Scientist: The target is a type II toxin-antitoxin system RelE/ParE family toxin from Myxococcia: MNPDAVEFTTSARVELDETLEYIAARNPDAATRLRVAIGATLATLAAPHPRVDGPTARLSTGIPCRQRFVHPVTLYYDRAPGLVLVLHVWHHAREPIAR

The starting nanobody, numbered sequentially along its chain, is: QVQLVESGGGLVQPRGSLRLSCAASGFTSSILAMSWYRQAPGKEREMVSTILIDDDSTNYSDSVKGRFTISRDNAKNTVYLHMNSLKPEDTAVYYCNALTFYGTPWGQGTQVTVSS

Co-folded model of the target and the binder:
């Protein structure tokens, strides 16, 4: 079976880049660990078997989504047929974006 | 944003060996993982192996464990699939896939044929 495609919204890409740059400037090893963890998590979500999604959530805009914690961020994503769309890469120290 | 080009496919005898290459170009800093998939005639495309770019962690399907090895060179733009102890059932088009911030592109595929 084909893996699902993985795409990032513009917001999610910007958030990821900013978070990785911020962490790398202070602790390059931590930035590497985060990239590894995000890659592993997204590969798991994209895999057709087993299909395991994180808990449901709702963005502050009201949009329903799913979430996966990948220390120190949460990935907020939507699952559609053949697609995992990453909506936000959110550092939990910021103001909440979802509930 | 990322282009993938496979090479190294060909005709090989049973129990033979082959090394496939997947060269990545473009925005390669966005790559989180690279994978090999294969598709035999009349079958669904199936995962063969995956490597996480930042720490070289690997995973293999059960059908290839102990026979195939995924690796990456230090330049980090090329991934290899070392195939040993090849069997007729390994005959397929082998595809490279990348998990990136900008999508999950595929290569065009390279044919591997293991003749009996």
């Amino acid at each position: 079976m084909n893996p699902d495609a993985v795409e990032f919204t513009t917001s999610a890409r910007v958030e990821l880049d900013e978070t990785l740059e911020y962490i790398a400037a202070r602790n390059p090893d931590a930035a590497t660990r985060l990239r590894v963890a995000i890659g592993a998590t997204l590969a798991t979500l994209a895999a057709p078997h087993p299909r395991v999604d994180g808990p449901t959530a709702r963005l502050s805009t009201g949009i329903p989504c799913r979430q996966r914690f990948v220390h120190p961020v949460t990935l907020y994503y939507d699952r559609a047929p053949g697609l995992v769309l990453v909506l936000h890469v959110w550092h939990h120290a910021r103001e909440p974006i979802a509930r | 944003q990322v282009q993938l080009v496979e090479s190294g496919g060909g005709l090989v005898q049973p129990r033979g060996s082959l090394r496939l290459s997947c060269a990545a170009s473009g925005f390669t800093s966005s790559i989180l993982a690279m994978s090999w998939y294969r598709q035999a005639p009349g079958k669904e495309r199936e995962m063969v192996s995956t490597i996480l770019i930042d720490d070289d962690s690997t995973n293999y399907s059960d059908s290839v464990k102990g026979r195939f090895t995924i690796s990456r060179d230090n330049a980090k733009n090329t991934v290899y699939l070392h195939m040993n102890s090849l069997k007729p059932e390994d005959t397929a088009v082998y595809y490279c896939n990348a998990l990136t911030f900008y999508g999950t592109p595929w290569g065009q595929g390279t044919q591997v044929t293991v003749s009996s």

Colleague: All structures and effects on binding here are predicted by a model, with nothing measured in an assay.

Scientist: Does L52H/Y102Q make the nanobody a weaker binder?

Colleague: Yes, it is predicted to be far weaker. In the starting design, L52 in CDR2 rests against the target's A40, and Y102 in CDR3 lies against its R13. The candidate has no reliable pose, so its new contacts are unknown. Both mutations put more polar side chains at packing sites, but I can't separate their effects.

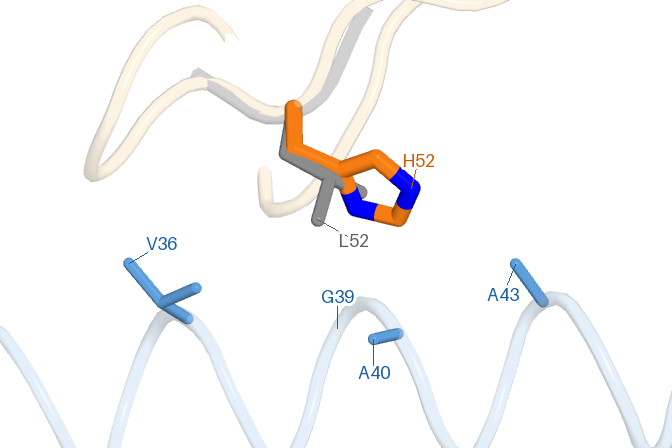
L52H overlaid on the earlier design's pose near target V36, G39, A40 and A43, with the old side chain gray, the new one orange and target residues blue. Here and below, any dashes link polar atoms that lie close in one sampled model; a bond that most other predictions lack is treated as absent in the text.

Scientist: Is Y102K deleterious to binding?

Colleague: Yes, severely so in the prediction, which no longer settles on a binding mode. Tyrosine offers the target's R13 a flat ring to lie against. Lysine removes that surface and brings a positive charge near another, and either change could be costly.

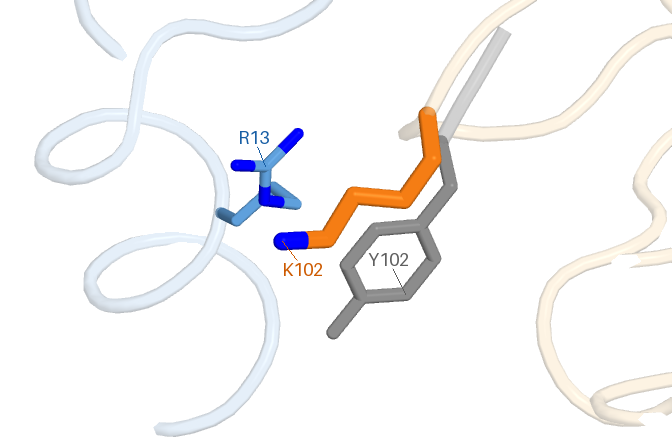
Y102K overlaid on the earlier design's pose, beside target R13.

Scientist: Is the F101E version a better binder than the best design so far?

Colleague: No, it's predicted to be a much poorer one. The binder's F101, in CDR3, nestles among target F8, R13 and L16, while the glutamate version can't be placed with confidence. A salt bridge to R13 might look attractive, but burying a charge beside F8 and L16 probably costs more than it could return.

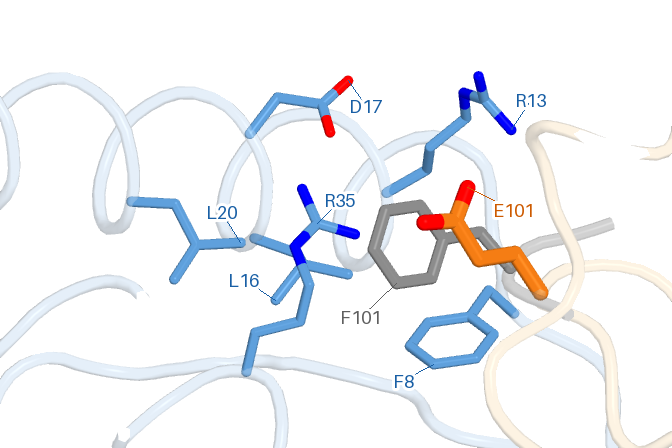
F101E with target F8, R13, L16, D17, L20 and R35.

Scientist: Would the binder bind better or worse after I53V?

Colleague: Better, according to the model, so I53V is carried forward. Neither isoleucine nor valine at this CDR2 position keeps a steady contact with the target, so the contacts don't explain the gain. A smaller side chain might help the loop settle, but that is a guess.

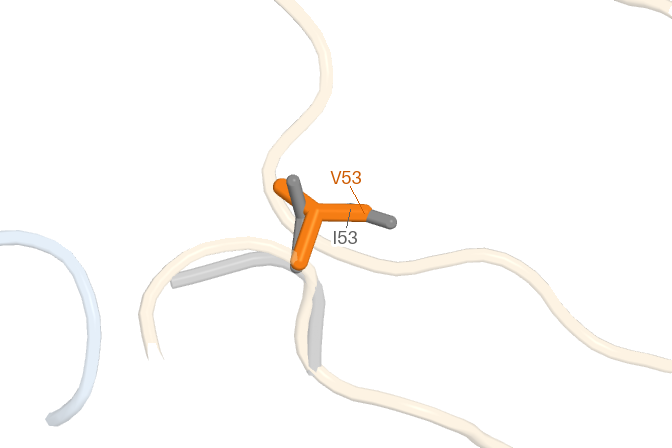
I53V, with no target residue close enough to be drawn.

Scientist: With I53V in place, how would you classify F101L/Y102R: affinity-enhancing, affinity-reducing or neutral?

Colleague: Strongly affinity-reducing, by prediction. In the best design so far, F101 touches target L16 and Y102 touches target R13. The candidate loses both aromatic rings, gains a positive charge and has no dependable pose. This pair alone can't tell us which mutation matters.

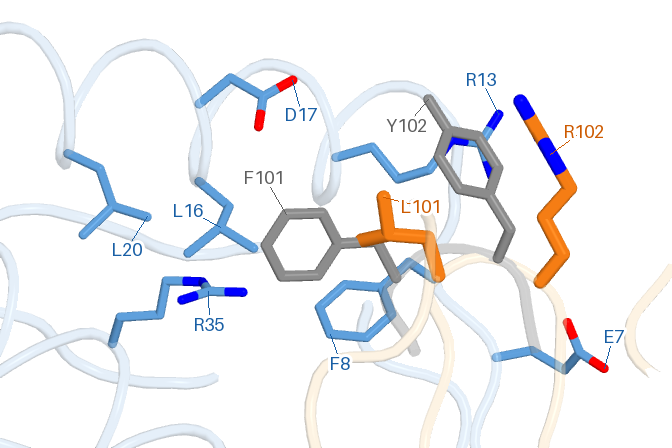
F101L/Y102R with target residues including F8, R13, L16 and D17.

Scientist: Does Y102R alone make it a weaker binder?

Colleague: Yes, far weaker in the model, again without a trustworthy pose. Y102R is enough to cause such a drop, so the previous candidate says little about F101L. As with lysine, I suspect that a positive side chain is a poor substitute for a ring against the target's R13.

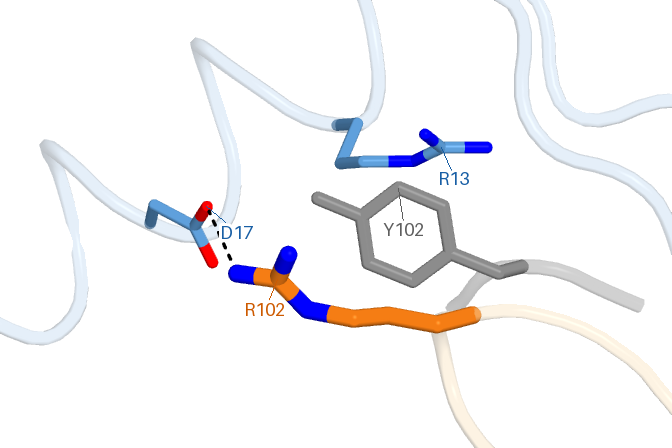
Y102R near target R13 and D17.

Scientist: Is L99Y deleterious to binding?

Colleague: Yes, it is expected to be highly deleterious. The binder's L99, in CDR3, fits against L42 and A43 on a target helix. Tyrosine gives no clear complex, perhaps because its long, rigid ring and hydroxyl don't fit a nonpolar space that suits leucine.

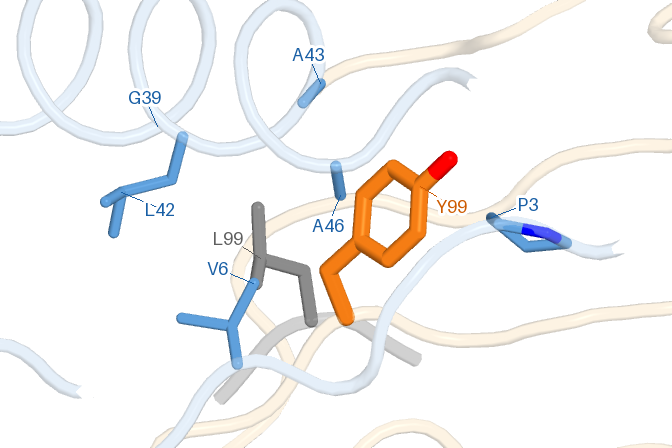
L99Y with target residues including V6, G39, L42 and A43.

Scientist: Does D55A/G103L give a better binder than the best design so far?

Colleague: No, a far poorer one is predicted. Beforehand, D55 in CDR2 leans on target V36, and G103 in CDR3 only grazes target V6 and E7. Afterward the pose is uncertain. Alanine shortens one side chain and removes its charge, while leucine adds bulk where there was none. Either could be responsible.

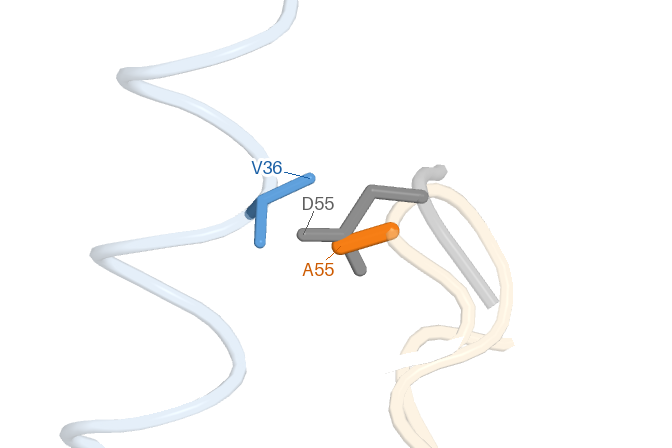
D55A beside target V36.

Scientist: Would it bind better or worse after T104M?

Colleague: Much worse, going by the prediction. T104 in CDR3 sits against A5 and V6 of a target strand and hydrogen-bonds to the V6 backbone. With methionine, the model finds no convincing arrangement. Threonine is short and carries a hydroxyl, so a long nonpolar replacement may spoil both the close fit and the hydrogen bonding.

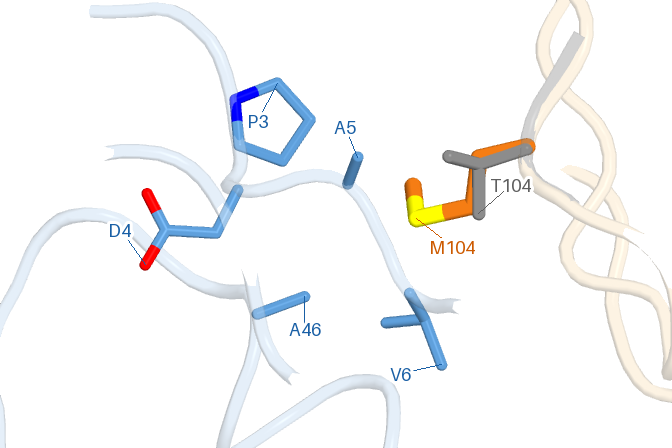
T104M with target P3, D4, A5, V6 and A46.

Scientist: Is D54E affinity-enhancing, affinity-reducing or neutral?

Colleague: It is predicted to be sharply affinity-reducing. D54 in CDR2 lies against the target's R35 and forms a salt bridge with it. Glutamate keeps the charge, yet leaves the binder without a well-defined pose. Charge alone is evidently not enough here, and the longer, more flexible side chain may suit the loop's geometry poorly.

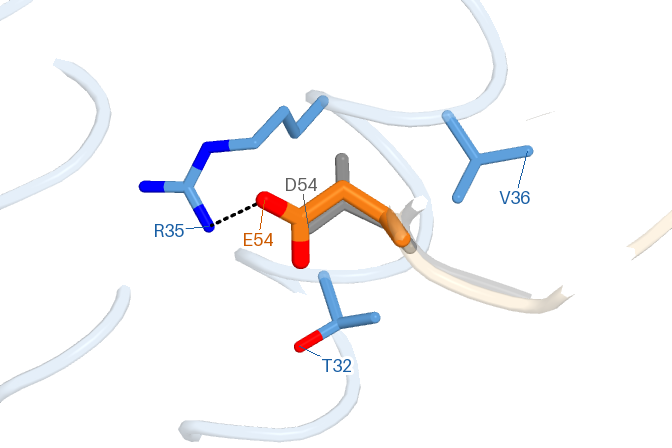
D54E with target T32, R35 and V36.

Scientist: Does L99N weaken binding?

Colleague: Yes, greatly, in the model. Asparagine is not much smaller than leucine, but it would present a polar amide to target L42 and A43, and no reliable pose emerges. Taken with L99Y, this suggests that the site needs both a moderate size and a nonpolar surface.

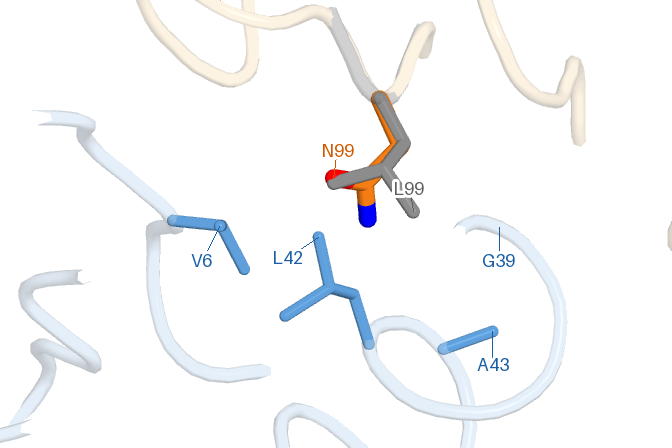
L99N overlaid on the earlier design's pose, with target V6, G39, L42 and A43.

Scientist: Is G103F deleterious?

Colleague: Yes, the predicted loss is large. The binder's glycine merely brushes target V6 and E7, and the phenylalanine version can't be confidently positioned. Light contact need not mean spare room: a ring might crowd the target strand, or CDR3 might need a backbone shape that glycine adopts most easily.

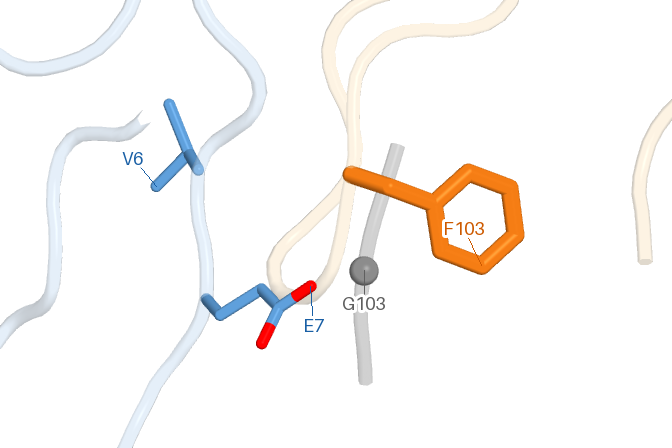
G103F near target V6 and E7.

Scientist: Is the G103H version a better binder than the best design so far?

Colleague: No, it's expected to be far poorer, and its pose is also unresolved. Histidine could in principle hydrogen-bond to the target's E7, but it does no more to preserve the complex than phenylalanine. That points to bulk or lost flexibility rather than polarity, and would fit the earlier pair containing G103L too.

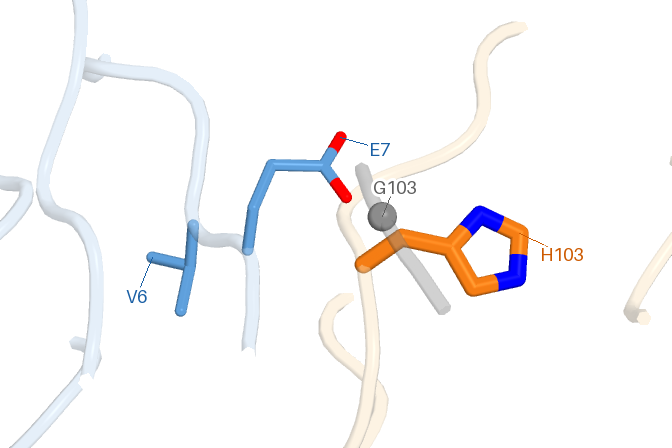
G103H near target V6 and E7.

Scientist: Would it bind better or worse after L52I?

Colleague: Worse, the model says. Leucine touches target A40, while isoleucine touches both A40 and V36, and the binder's D54 also gains contact with V36. These additions don't explain the decline. Isoleucine branches closer to the backbone, which may strain CDR2 or make the fit less comfortable.

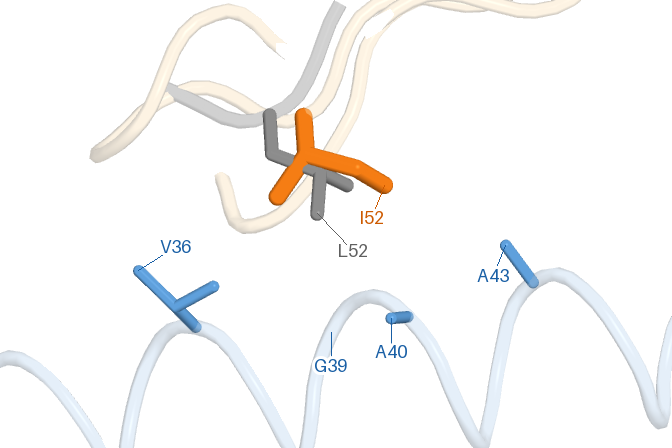
L52I with target V36, G39, A40 and A43.

Scientist: How would you classify L32F?

Colleague: Affinity-reducing, as computed. In the best design so far, L32 in CDR1 meets target R35 and G39. Phenylalanine keeps those and also reaches F8, L16, I38 and L42, but the binder's S29 loses its backbone hydrogen bond to R35. The larger ring may push CDR1 out of place, so broader hydrophobic contact isn't automatically a gain.

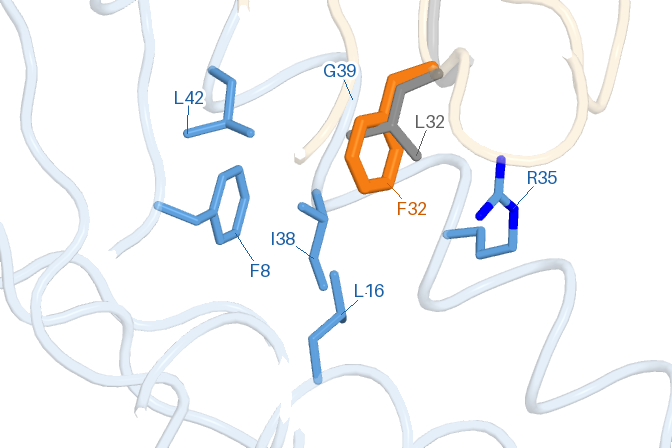
L32F with target F8, L16, R35, I38, G39 and L42.

Scientist: Does S29D/D54P make it a weaker binder?

Colleague: No, it is predicted to be stronger, and both mutations join I53V in the best design so far. In CDR1, D29 keeps the backbone hydrogen bond that S29 makes to target R35. In CDR2, P54 gives up the aspartate's packing and salt bridge with R35 and rests on target T32 instead, while the binder's L52 gains contact with V36.

Proline may stiffen the loop in a useful shape, and D29 may offer a favorable charge near R35, but neither mutation is tested alone. The salt bridge from position 54 is at least dispensable in this combination.

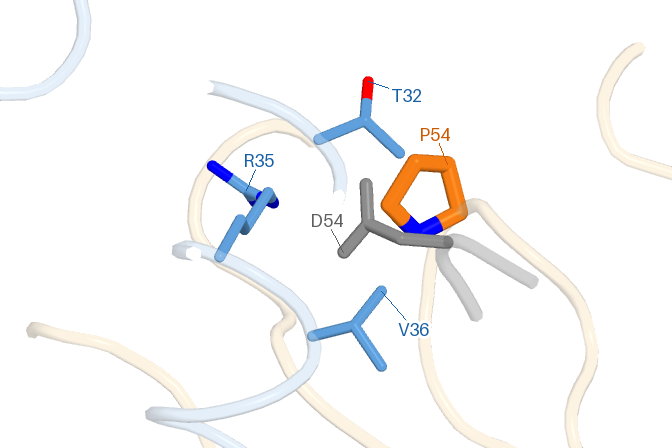
D54P with target T32, R35 and V36.

Scientist: On that new background, is F101Y deleterious?

Colleague: Yes, it is predicted to be deleterious. Tyrosine keeps phenylalanine's contacts with target R13 and L16 and adds a hydrogen bond to R35. That looks like a gain, but the hydroxyl may pay more for leaving water than the bond returns, or make the side chain too long for the site.

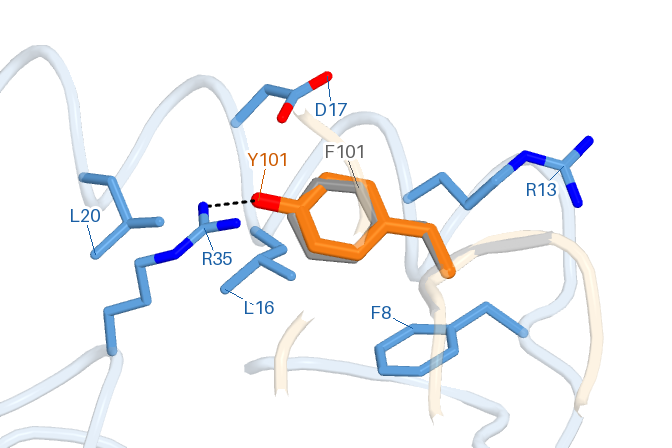
F101Y with target residues including F8, R13, L16 and R35.

Scientist: Is the F101L version a better binder than the best design so far?

Colleague: Yes, it's the better binder in the prediction, and F101L is kept. Phenylalanine contacts target R13 and L16, whereas leucine contacts F8 and R13. Given the glutamate and tyrosine results, I infer that this site prefers a nonpolar side chain and needs no ring. It also suggests that Y102R drives the loss with F101L/Y102R, although the background has changed since then.

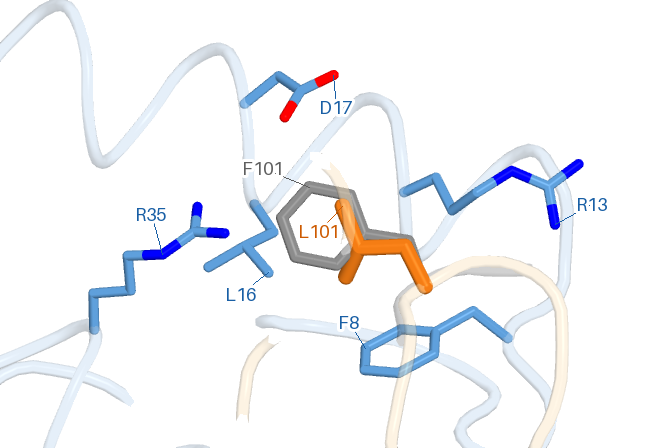
F101L with target F8, R13, L16, D17 and R35.

Scientist: Which design is best overall?

Colleague: The one carrying S29D/I53V/D54P/F101L. It is predicted to bind far better than the starting nanobody, and its interface is modelled with confidence.

Its sequence is: QVQLVESGGGLVQPRGSLRLSCAASGFTDSILAMSWYRQAPGKEREMVSTILVPDDSTNYSDSVKGRFTISRDNAKNTVYLHMNSLKPEDTAVYYCNALTLYGTPWGQGTQVTVSS

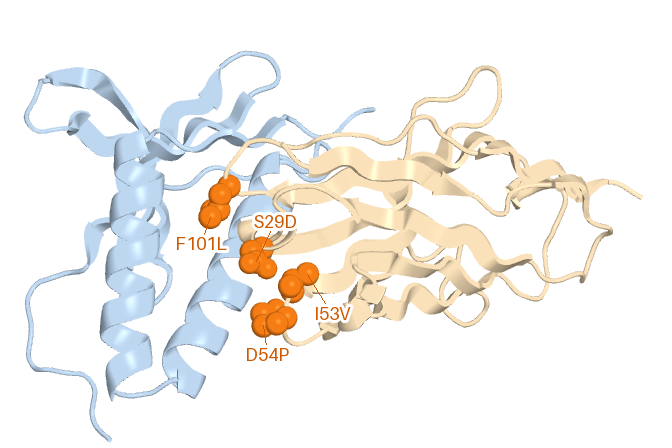
The whole final complex, with the target pale blue, the binder pale orange and the side chains that differ from the start as orange spheres.

Scientist: What does this target want from a binder?

Colleague: The predictions favor a closely fitted CDR3. That means moderately sized nonpolar side chains at 99 and 101, with L99 against target V6, L42 and A43, and L101 against F8 and R13. They also favor tyrosine at 102 against R13, glycine at 103, and threonine at 104, which hydrogen-bonds to the target's V6 backbone.

Along the target helix, the backbones of the binder's D29 and I31 hydrogen-bond to R35, and its L32 meets R35 and G39 as well as the nearby F8. In CDR2, L52 covers target V36 and A40, D55 touches V36, and P54 touches T32. Proline there is supported only together with D29, and V53 seems to help indirectly. The framework holds the target's N-terminus, with Y37 and W106 against P3, and E44 and R45 hydrogen-bonding to M1, though no candidate probes those positions.

The predictions argue against positive charge at binder position 102, polar groups at 99 or 101, bulk at 32 or 103, isoleucine at 52, glutamate at 54 and methionine at 104. On this target, they favor side chains that fit the available space over those that simply add contacts.